The target was UPF0145 protein C0V82_15700.

Target sequence: MILSTLENPAGYRVVRHVGLVQGSTVRSKHVGRDIMAGLKEIVGGELRGYTELLNEAREEATSRMRAAAEELGANAIISIRYGTANIGSGAAEVLAYGTAVEIVAEQAAS

Starting antibody Fv, numbered sequentially along each chain: VH: QVQLVQSGAEVKKPGASVKVSCKAFGYTFTDDQIHWVRQAPGQGLEWVGWIAPSRGFTNYAQKFQGRVTMTRDTSISTAYMELSRLRSDDTAVYYCARVNKDNMGADIWGQGTMVTVSS VL: DIQMTQSPSSVSASVGDRVTIACRASESIEDTLNWYQQRPGKAPQLLIYAANYLHSGVPSRFSGSGSGTDFTLTINSLQPEDFATYYCQQRDSVPYTFGGGTKLEIK

Co-folded model of the target and the binder:
Amino acid sequence: MILSTLENPAGYRVVRHVGLVQGSTVRSKHVGRDIMAGLKEIVGGELRGYTELLNEAREEATSRMRAAAEELGANAIISIRYGTANIGSGAAEVLAYGTAVEIVAEQAAS
Amino acid sequence: QVQLVQSGAEVKKPGASVKVSCKAFGYTFTDDQIHWVRQAPGQGLEWVGWIAPSRGFTNYAQKFQGRVTMTRDTSISTAYMELSRLRSDDTAVYYCARVNKDNMGADIWGQGTMVTVSS
Amino acid sequence: DIQMTQSPSSVSASVGDRVTIACRASESIEDTLNWYQQRPGKAPQLLIYAANYLHSGVPSRFSGSGSGTDFTLTINSLQPEDFATYYCQQRDSVPYTFGGGTKLEIK
């Protein structure tokens, strides 16, 4: 599965638009507090506990979006975007979305 | 060398089931869809369905819905097609084919498995 | 389901001839058309994907054209190994239907 934030990935041609796909991860406020309580490591001005939490959330959202595209028989997702939202007082969402497509590799010598 | 090797020919009675295997060699099995296509003697090609081996998603032609089941075992790089409630018009050569994720074409085909349904 | 109509159903030609095979979809499939060659007793082989892209290892005498509903496979200067049956297949929507085939025979 090729993932791209571009509408036209280099070296490929879009031959079919399959549809919108998305994946999300919802985290509770308590998960954030537990991570802060259990791990406080600062490396070069970075809070590593929070970085790891955010990376995991984005990876899970991306994995869910990829699964949705695979189920539709697509070989790529283009125009990928990420978003976040608060859901009431107790939760936050990390969202990934894009357009599932069929693409074909262009012939270099063609 | 990239290839697909299918199980041997089968003779079945009407009402039975058949399970055809398709073992992949020489590429990452989970990267590409496996499609199943059949060909009745002296006839053209008929698409049966596909399986995406990574997560096991399937899609079947409506004609086979309820009678066909496609599965895989990623530990041995093998896809399966099971067709139940066989009838004489299911007599055909059954092919598996890899659909290449870079061109969406069936660029590697198994040798075919003859399934004969007769009383 | 999208129906794929191939014409002619058979054609006789000599080595060195140019042959054109037509494939028509019952509704637009844009460029989602593949061509396959099947020699007698053999599995099909991919010739062309996305209407006009030649698969790796396929001789340049093969070419594809068309978009939407009307597609053509052209074989320039036929060779003995080209006498086979040719199938088009649409990939716009499931089921991914094949045309009825065109048998190319020696004249």

All structures and changes in binding were computed predictions, not measurements.

## Variant 1: VH Q33F and F57Y

In the starting design, VH Q33 hydrogen-bonded to the backbone of target G73, and VH F57 lay against target helix residues A67, E70 and E71. With both replaced, computed binding went down sharply, and the starting design remained the parent sequence. No reliable complex was obtained. Phenylalanine cannot make the glutamine's hydrogen bond, a plausible cause, although the two substitutions were not separated.

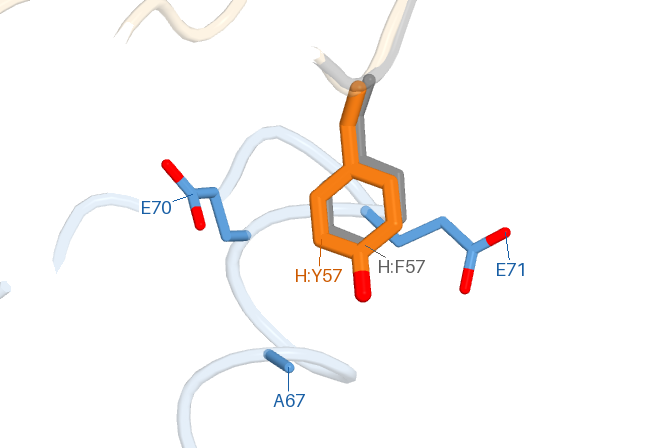
VH F57Y is shown with the old side chain in gray, the new one in orange and target A67, E70 and E71 in blue. Throughout, dashed lines are the polar contacts of just the one model drawn; the text goes by what most predictions agree on, which may be fewer bonds.

## Variant 2: VH F57V and VL T32I

VH F57 covered the target helix, while VL T32 in CDR-L1 touched target strand residues V15 and R16. The pair of substitutions was predicted to be strongly deleterious. The antibody could not be placed with confidence, so lost helix coverage could not be distinguished from possible crowding at the strand.

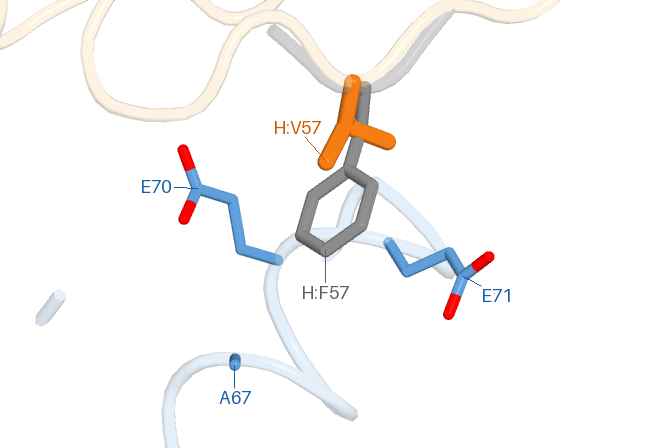
VH F57V is superposed on the parent pose beside target A67, E70 and E71.

## Variant 3: VL D92N

VL D92 in CDR-L3 hydrogen-bonded through its backbone to target R16. Exchanging its carboxylate for an amide was expected to hurt binding severely, and the binding mode became uncertain. Since asparagine has the same backbone, the loss may have reflected the removal of a negative charge near the arginine.

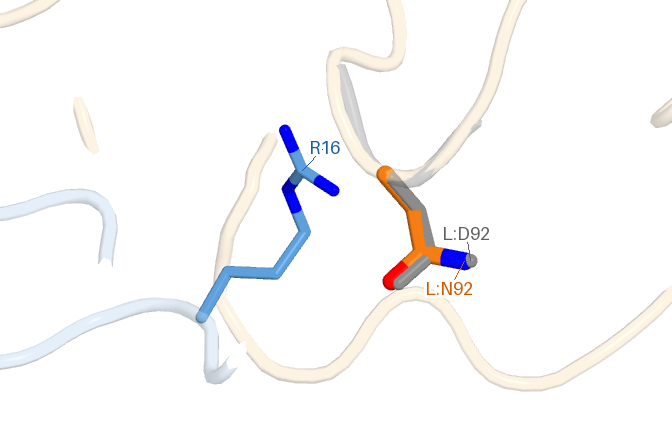
VL D92N is overlaid on the parent pose next to target R16.

## Variant 4: VH N103I and VL N52D

Both asparagines were peripheral: VH N103 in CDR-H3 grazed target V104, and VL N52 in CDR-L2 scarcely reached target R13. Computed binding went up, and this variant became the parent sequence.

VL D52 formed a salt bridge with target R13, whereas VH I103 remained marginal. VL D31 and D92 gained packing against target R13 and R16, respectively, and VL Y53 lost its hydrogen bond to target R13. The added charge pair was the likelier explanation, but a contribution from the isoleucine could not be excluded.

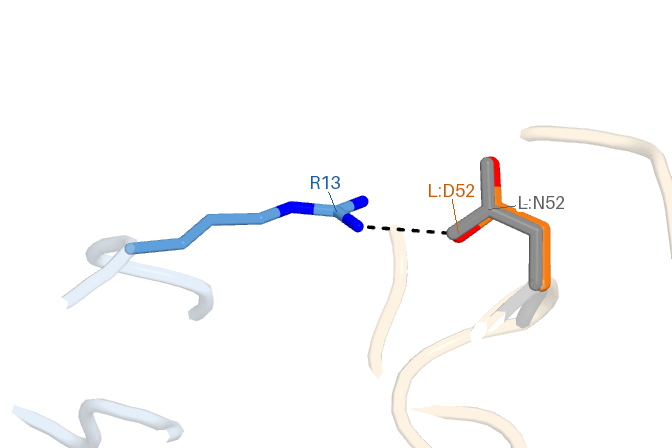
VL N52D is shown with target R13.

## Variant 5: VL Y49P and D92T

The framework residue VL Y49 rested on target V104, and VL D92 met target R16 through packing and a backbone hydrogen bond. This combination was predicted to be highly deleterious and gave no dependable pose. Proline may have distorted the framework leading into CDR-L2, while threonine removed the negative charge near target R16. Either could have sufficed.

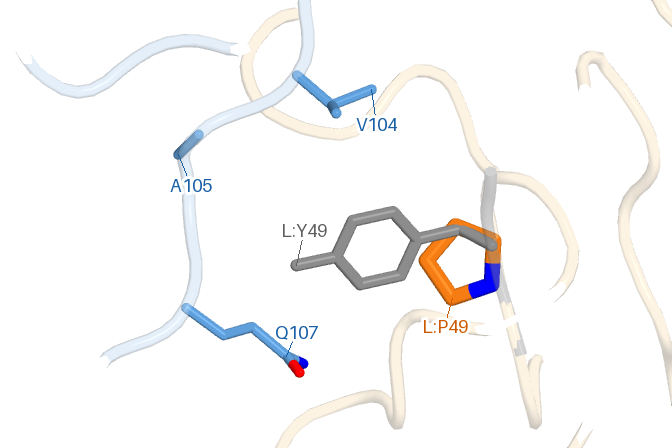
VL Y49P is placed on the parent pose with target V104, A105 and Q107.

## Variant 6: VL R91T

VL R91 in CDR-L3 linked two target strands, making a backbone hydrogen bond to target R16 and a salt bridge with target E102. Computed binding fell steeply with threonine. No trustworthy contacts could be assigned, but a short, neutral side chain could not have preserved the salt bridge, which probably mattered.

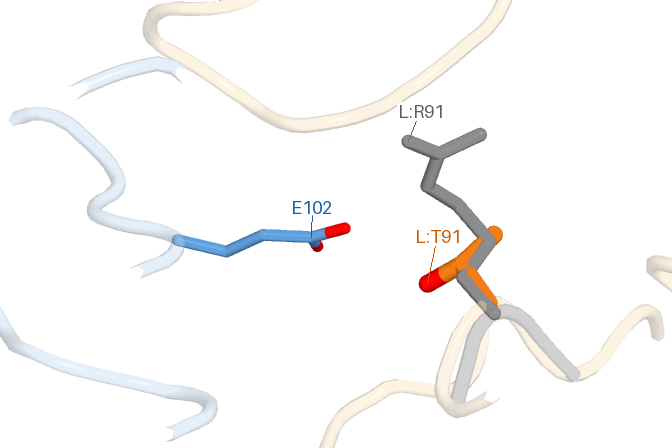
VL R91T is superposed on the parent pose near target E102.

## Variant 7: VH F57V

The VH F57 ring, which spanned target A67, E70 and E71, was replaced by valine with no accompanying substitution. This was expected to hurt binding. Valine reached only target E71, and VH R55 lost its packing on target E70. Farther away, VL E30 gained hydrogen bonds to target H17, while VL D31 lost packing on target R13. Valine appeared too small to cover the helix face.

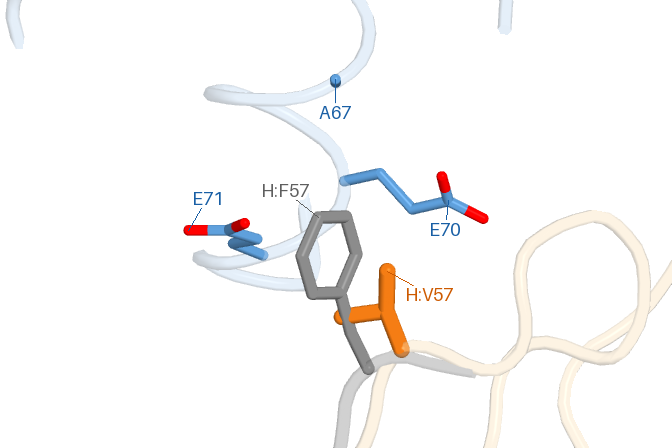
VH F57V is shown against target A67, E70 and E71.

## Variant 8: VL Y53Q

VL Y53 in CDR-L2 contacted target R13, V104, E106 and Q107. Glutamine produced a large drop in computed binding and left the complex poorly defined. A flexible, polar side chain was presumably a poor replacement for the nonpolar surface of the ring.

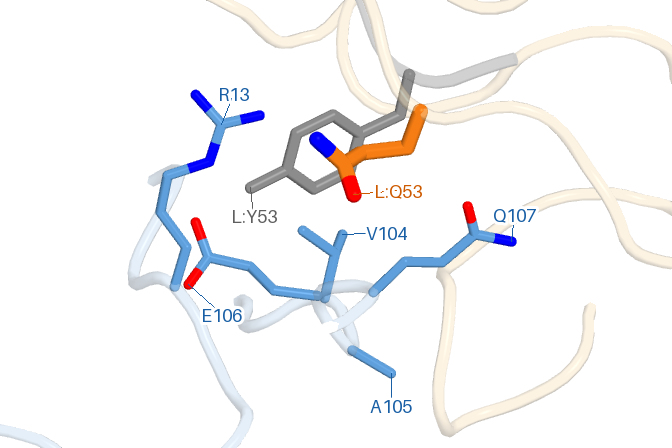
VL Y53Q is shown among target R13, V104, A105, E106 and Q107.

## Variant 9: VH A52L

The small VH A52 in CDR-H2 touched E70 on the target helix. Leucine was predicted to be beneficial and was carried forward in the parent sequence. It packed against the same glutamate, while VH R55 ceased to do so. The larger side chain may have covered the glutamate's aliphatic portion more fully, although no new contact partner accounted for the gain.

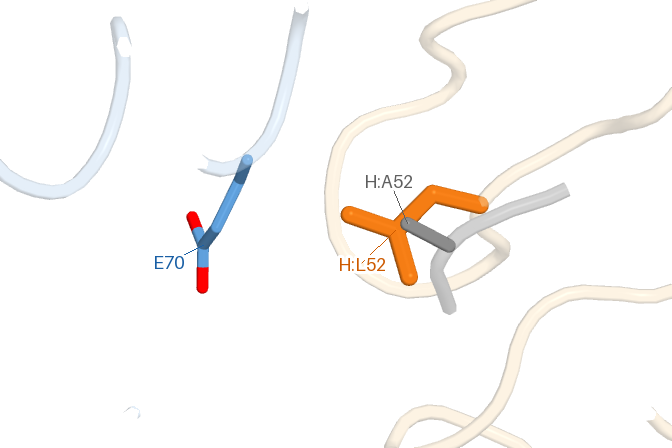
VH A52L is shown beside target E70.

## Variant 10: VL Y53L

VL Y53, still lying against target R13, V104, E106 and Q107, was changed to leucine. Computed binding was essentially unchanged, and the parent sequence kept tyrosine.

Leucine retained only the contact with target R13. VL Y49 and L54 lost their hydrogen bonds to target Q107, and VL D31 lost packing on target R13, but VL Y49 gained a bond to the target A105 backbone. Set beside the glutamine result, this suggested that nonpolar packing near target R13 mattered more than the tyrosine's full reach.

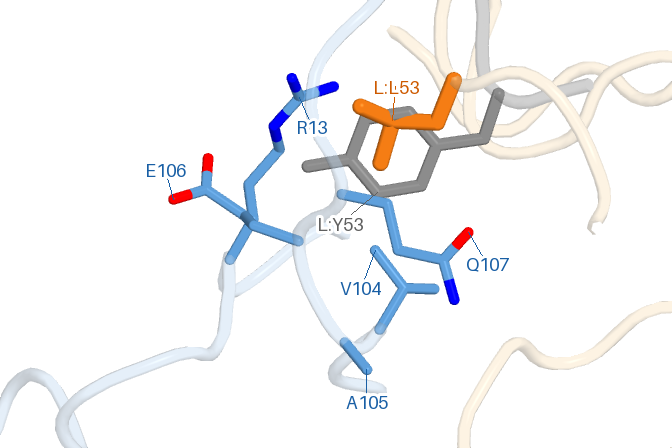
VL Y53L is shown with target R13, V104, A105, E106 and Q107.

## Variant 11: VL Y53F and Y96D

Two tyrosines were replaced: VL Y53, with its broad contact from target R13 to Q107, and VL Y96 in CDR-L3, which only brushed target R16. Together the substitutions were expected to hurt greatly.

VL F53 touched only target R13, and VL D96 had no persistent target contact. VL D31 lost packing on target R13, and VL Y49 its hydrogen bond to target Q107. Similar losses had been tolerated with VL Y53L, so the contacts did not explain the result. An unpaired charge near the junction of VH and VL was one possibility, but VL Y96D was not tested alone.

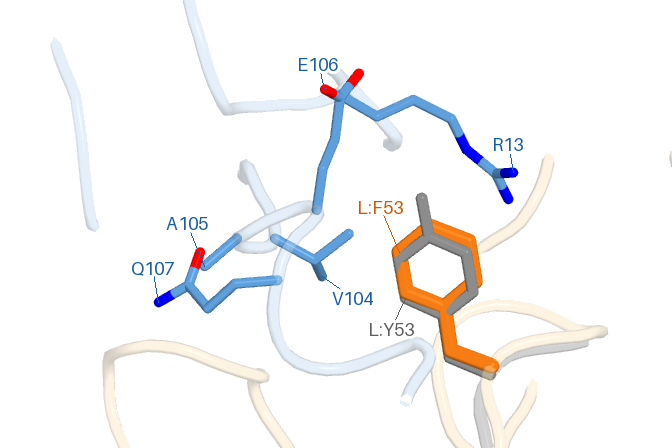
VL Y53F is shown alongside target R13, V104, A105, E106 and Q107.

## Variant 12: VH M104K

VH M104 in CDR-H3 was seated against target N75 and E102. Lysine was predicted to be severely deleterious, and no convincing pose emerged. Despite the nearby target glutamate, the site seemed to favor nonpolar packing, perhaps because burying a charge cost more than an ion pair could repay.

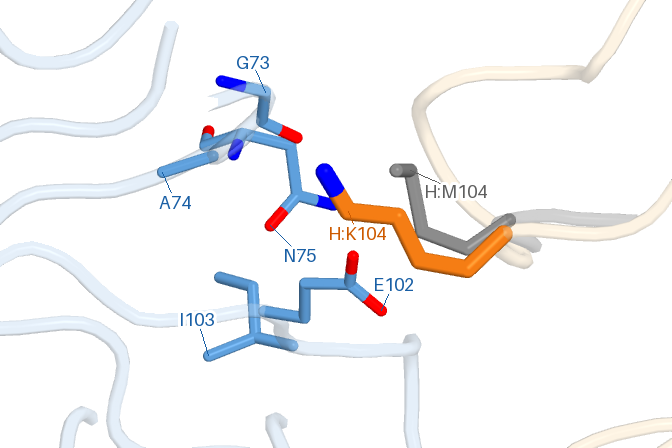
VH M104K is overlaid on the parent pose with target G73, A74, N75, E102 and I103.

## Variant 13: VH M104I and VL Y96R

In the parent sequence, VH M104 contacted target N75 and E102, and VL Y96 lay at the edge of target R16. Computed binding went down when both were substituted. Isoleucine kept the methionine's two partners, whereas VL R96 brought a positive charge close to target R16. Repulsion was a likely cause, though a poorer fit of the branched isoleucine remained possible.

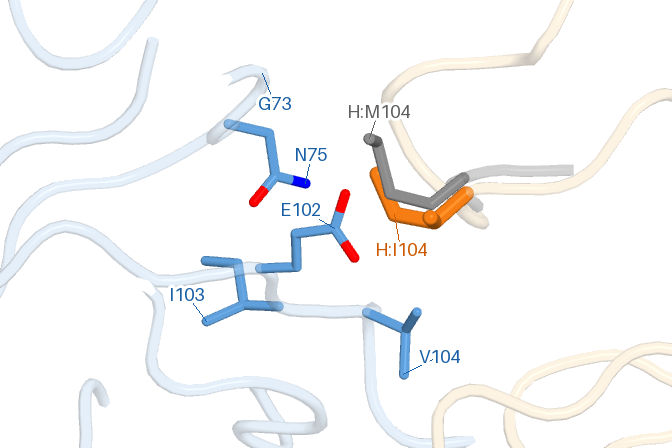
VH M104I is shown with target G73, N75, E102, I103 and V104.

## Variant 14: VH F57H

Histidine was introduced where VH F57 met target A67, E70 and E71. The substitution was predicted to be deleterious. The new ring kept both glutamate contacts but missed target A67, consistent with a need for a larger, more hydrophobic ring on this helix.

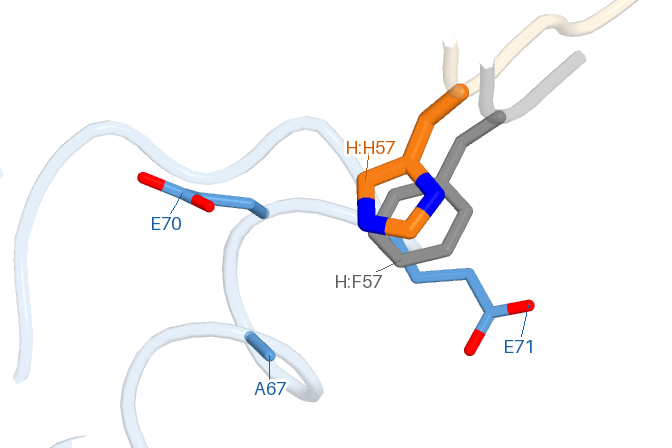
VH F57H is shown next to target A67, E70 and E71.

## Variant 15: VH F57Y and VL Y53L

This variant altered both VH F57, on the target helix, and VL Y53, against target R13, V104, E106 and Q107. It was predicted to be neutral, and neither substitution was retained.

VH Y57 preserved all three helix contacts, and VL L53 again touched only target R13. VL Y49 traded its hydrogen bond to target Q107 for one to the target A105 backbone, and VL D31 lost packing on target R13 and V15. Because VL Y53L alone had been neutral, tyrosine appeared acceptable at VH 57, pointing to VH Q33F as the probable liability in variant 1.

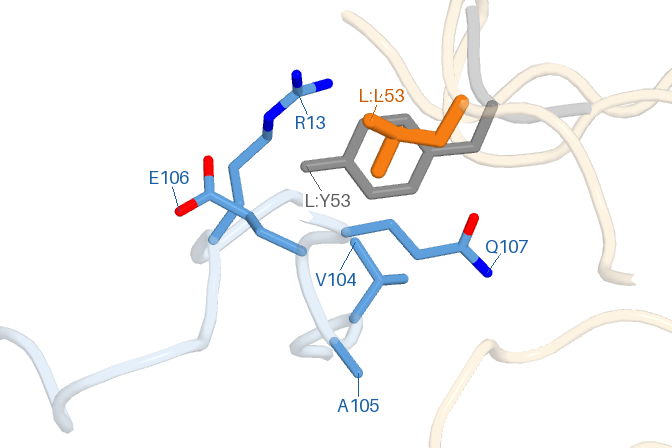
VL Y53L is shown near target R13, V104, A105, E106 and Q107.

## Variant 16: VL Y96M

VL Y96 made only glancing contact with target R16. With methionine in its place, computed binding rose, and the substitution entered the parent sequence. VL M96 had no stable target contact, but VL E30 gained packing against target R16, and VL D31 formed a backbone-to-backbone hydrogen bond with target V15. The effect was probably indirect, with a flexible, uncharged residue letting CDR-L1 settle against the target strand.

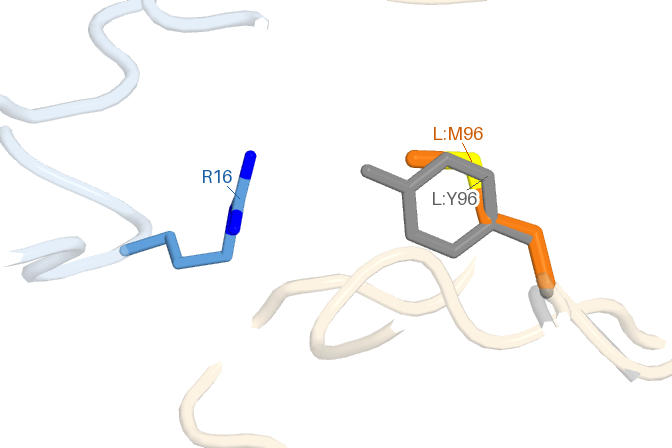
VL Y96M is shown with target R16.

## Variant 17: VL R91P

Proline replaced VL R91, which paired with target E102 through its side chain and bonded to target R16 through its backbone. Computed binding dropped greatly, and the antibody's placement was unreliable. As with threonine, loss of the salt bridge was a likely reason, possibly compounded here by strain in CDR-L3.

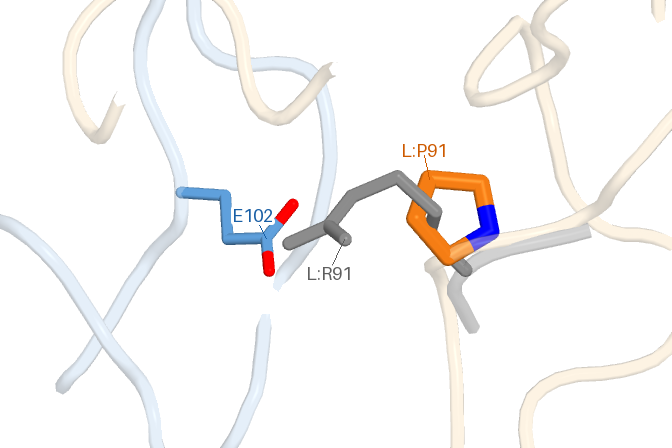
VL R91P is placed on the parent pose beside target E102.

## Variant 18: VH R55Q and VL Y53R

VH R55 in CDR-H2 lay along target A67 and E70 and formed a salt bridge with the latter, while VL Y53 contacted target R13, V104, E106 and Q107. The double substitution was expected to hurt substantially and was not kept. No well-defined complex resulted. Glutamine removed a charge pair, and the new arginine may have repelled target R13, but their contributions could not be separated.

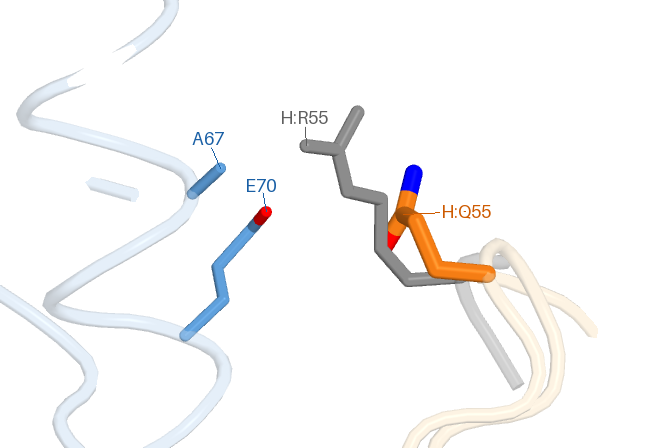
VH R55Q is superposed on the parent pose with target A67 and E70.

## Final design and target preferences

The best design was variant 16, which carried VH A52L and N103I with VL N52D and Y96M. Its computed binding was far above that of the starting design, and its interface was predicted with moderate confidence.

Final sequence: VH: QVQLVQSGAEVKKPGASVKVSCKAFGYTFTDDQIHWVRQAPGQGLEWVGWILPSRGFTNYAQKFQGRVTMTRDTSISTAYMELSRLRSDDTAVYYCARVNKDIMGADIWGQGTMVTVSS VL: DIQMTQSPSSVSASVGDRVTIACRASESIEDTLNWYQQRPGKAPQLLIYAADYLHSGVPSRFSGSGSGTDFTLTINSLQPEDFATYYCQQRDSVPMTFGGGTKLEIK

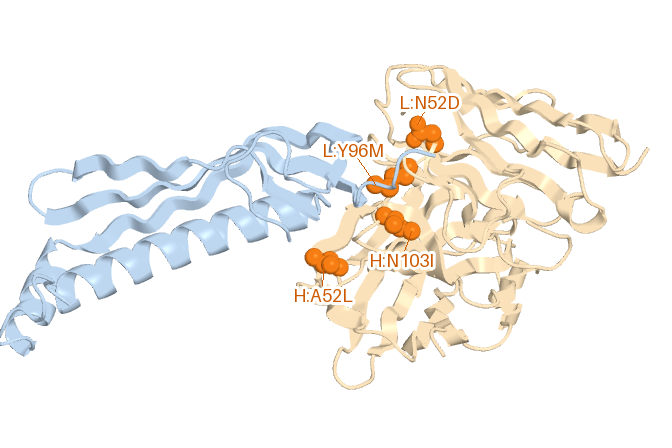
The final complex is shown with the target in pale blue, the antibody in pale orange and side chains that differ from the start as orange spheres.

Along the target strands, the predictions favored complementary charges: acidic residues at VL 31 and 52 for target R13, aspartate at VL 92 near target R16, and arginine at VL 91 for target E102. On the target helix, they favored leucine at VH 52 and phenylalanine, or probably tyrosine, at VH 57. The best design also kept VH R55 opposite target E70, VH Q33 at the target G73 backbone and VL Y49 on target V104, although these were varied only alongside other substitutions.

Uncharged side chains with ample nonpolar surface were preferred at VH 104 (methionine), VL 53 (tyrosine or leucine) and VL 96 (methionine). The predictions argued against neutralizing VL R91 or D92, shrinking VH F57, and placing lysine at VH 104 or glutamine at VL 53. With less certainty, because the evidence came from paired substitutions, they also disfavored proline at VL 49, either charge at VL 96 and added positive charge beside target R13 or R16.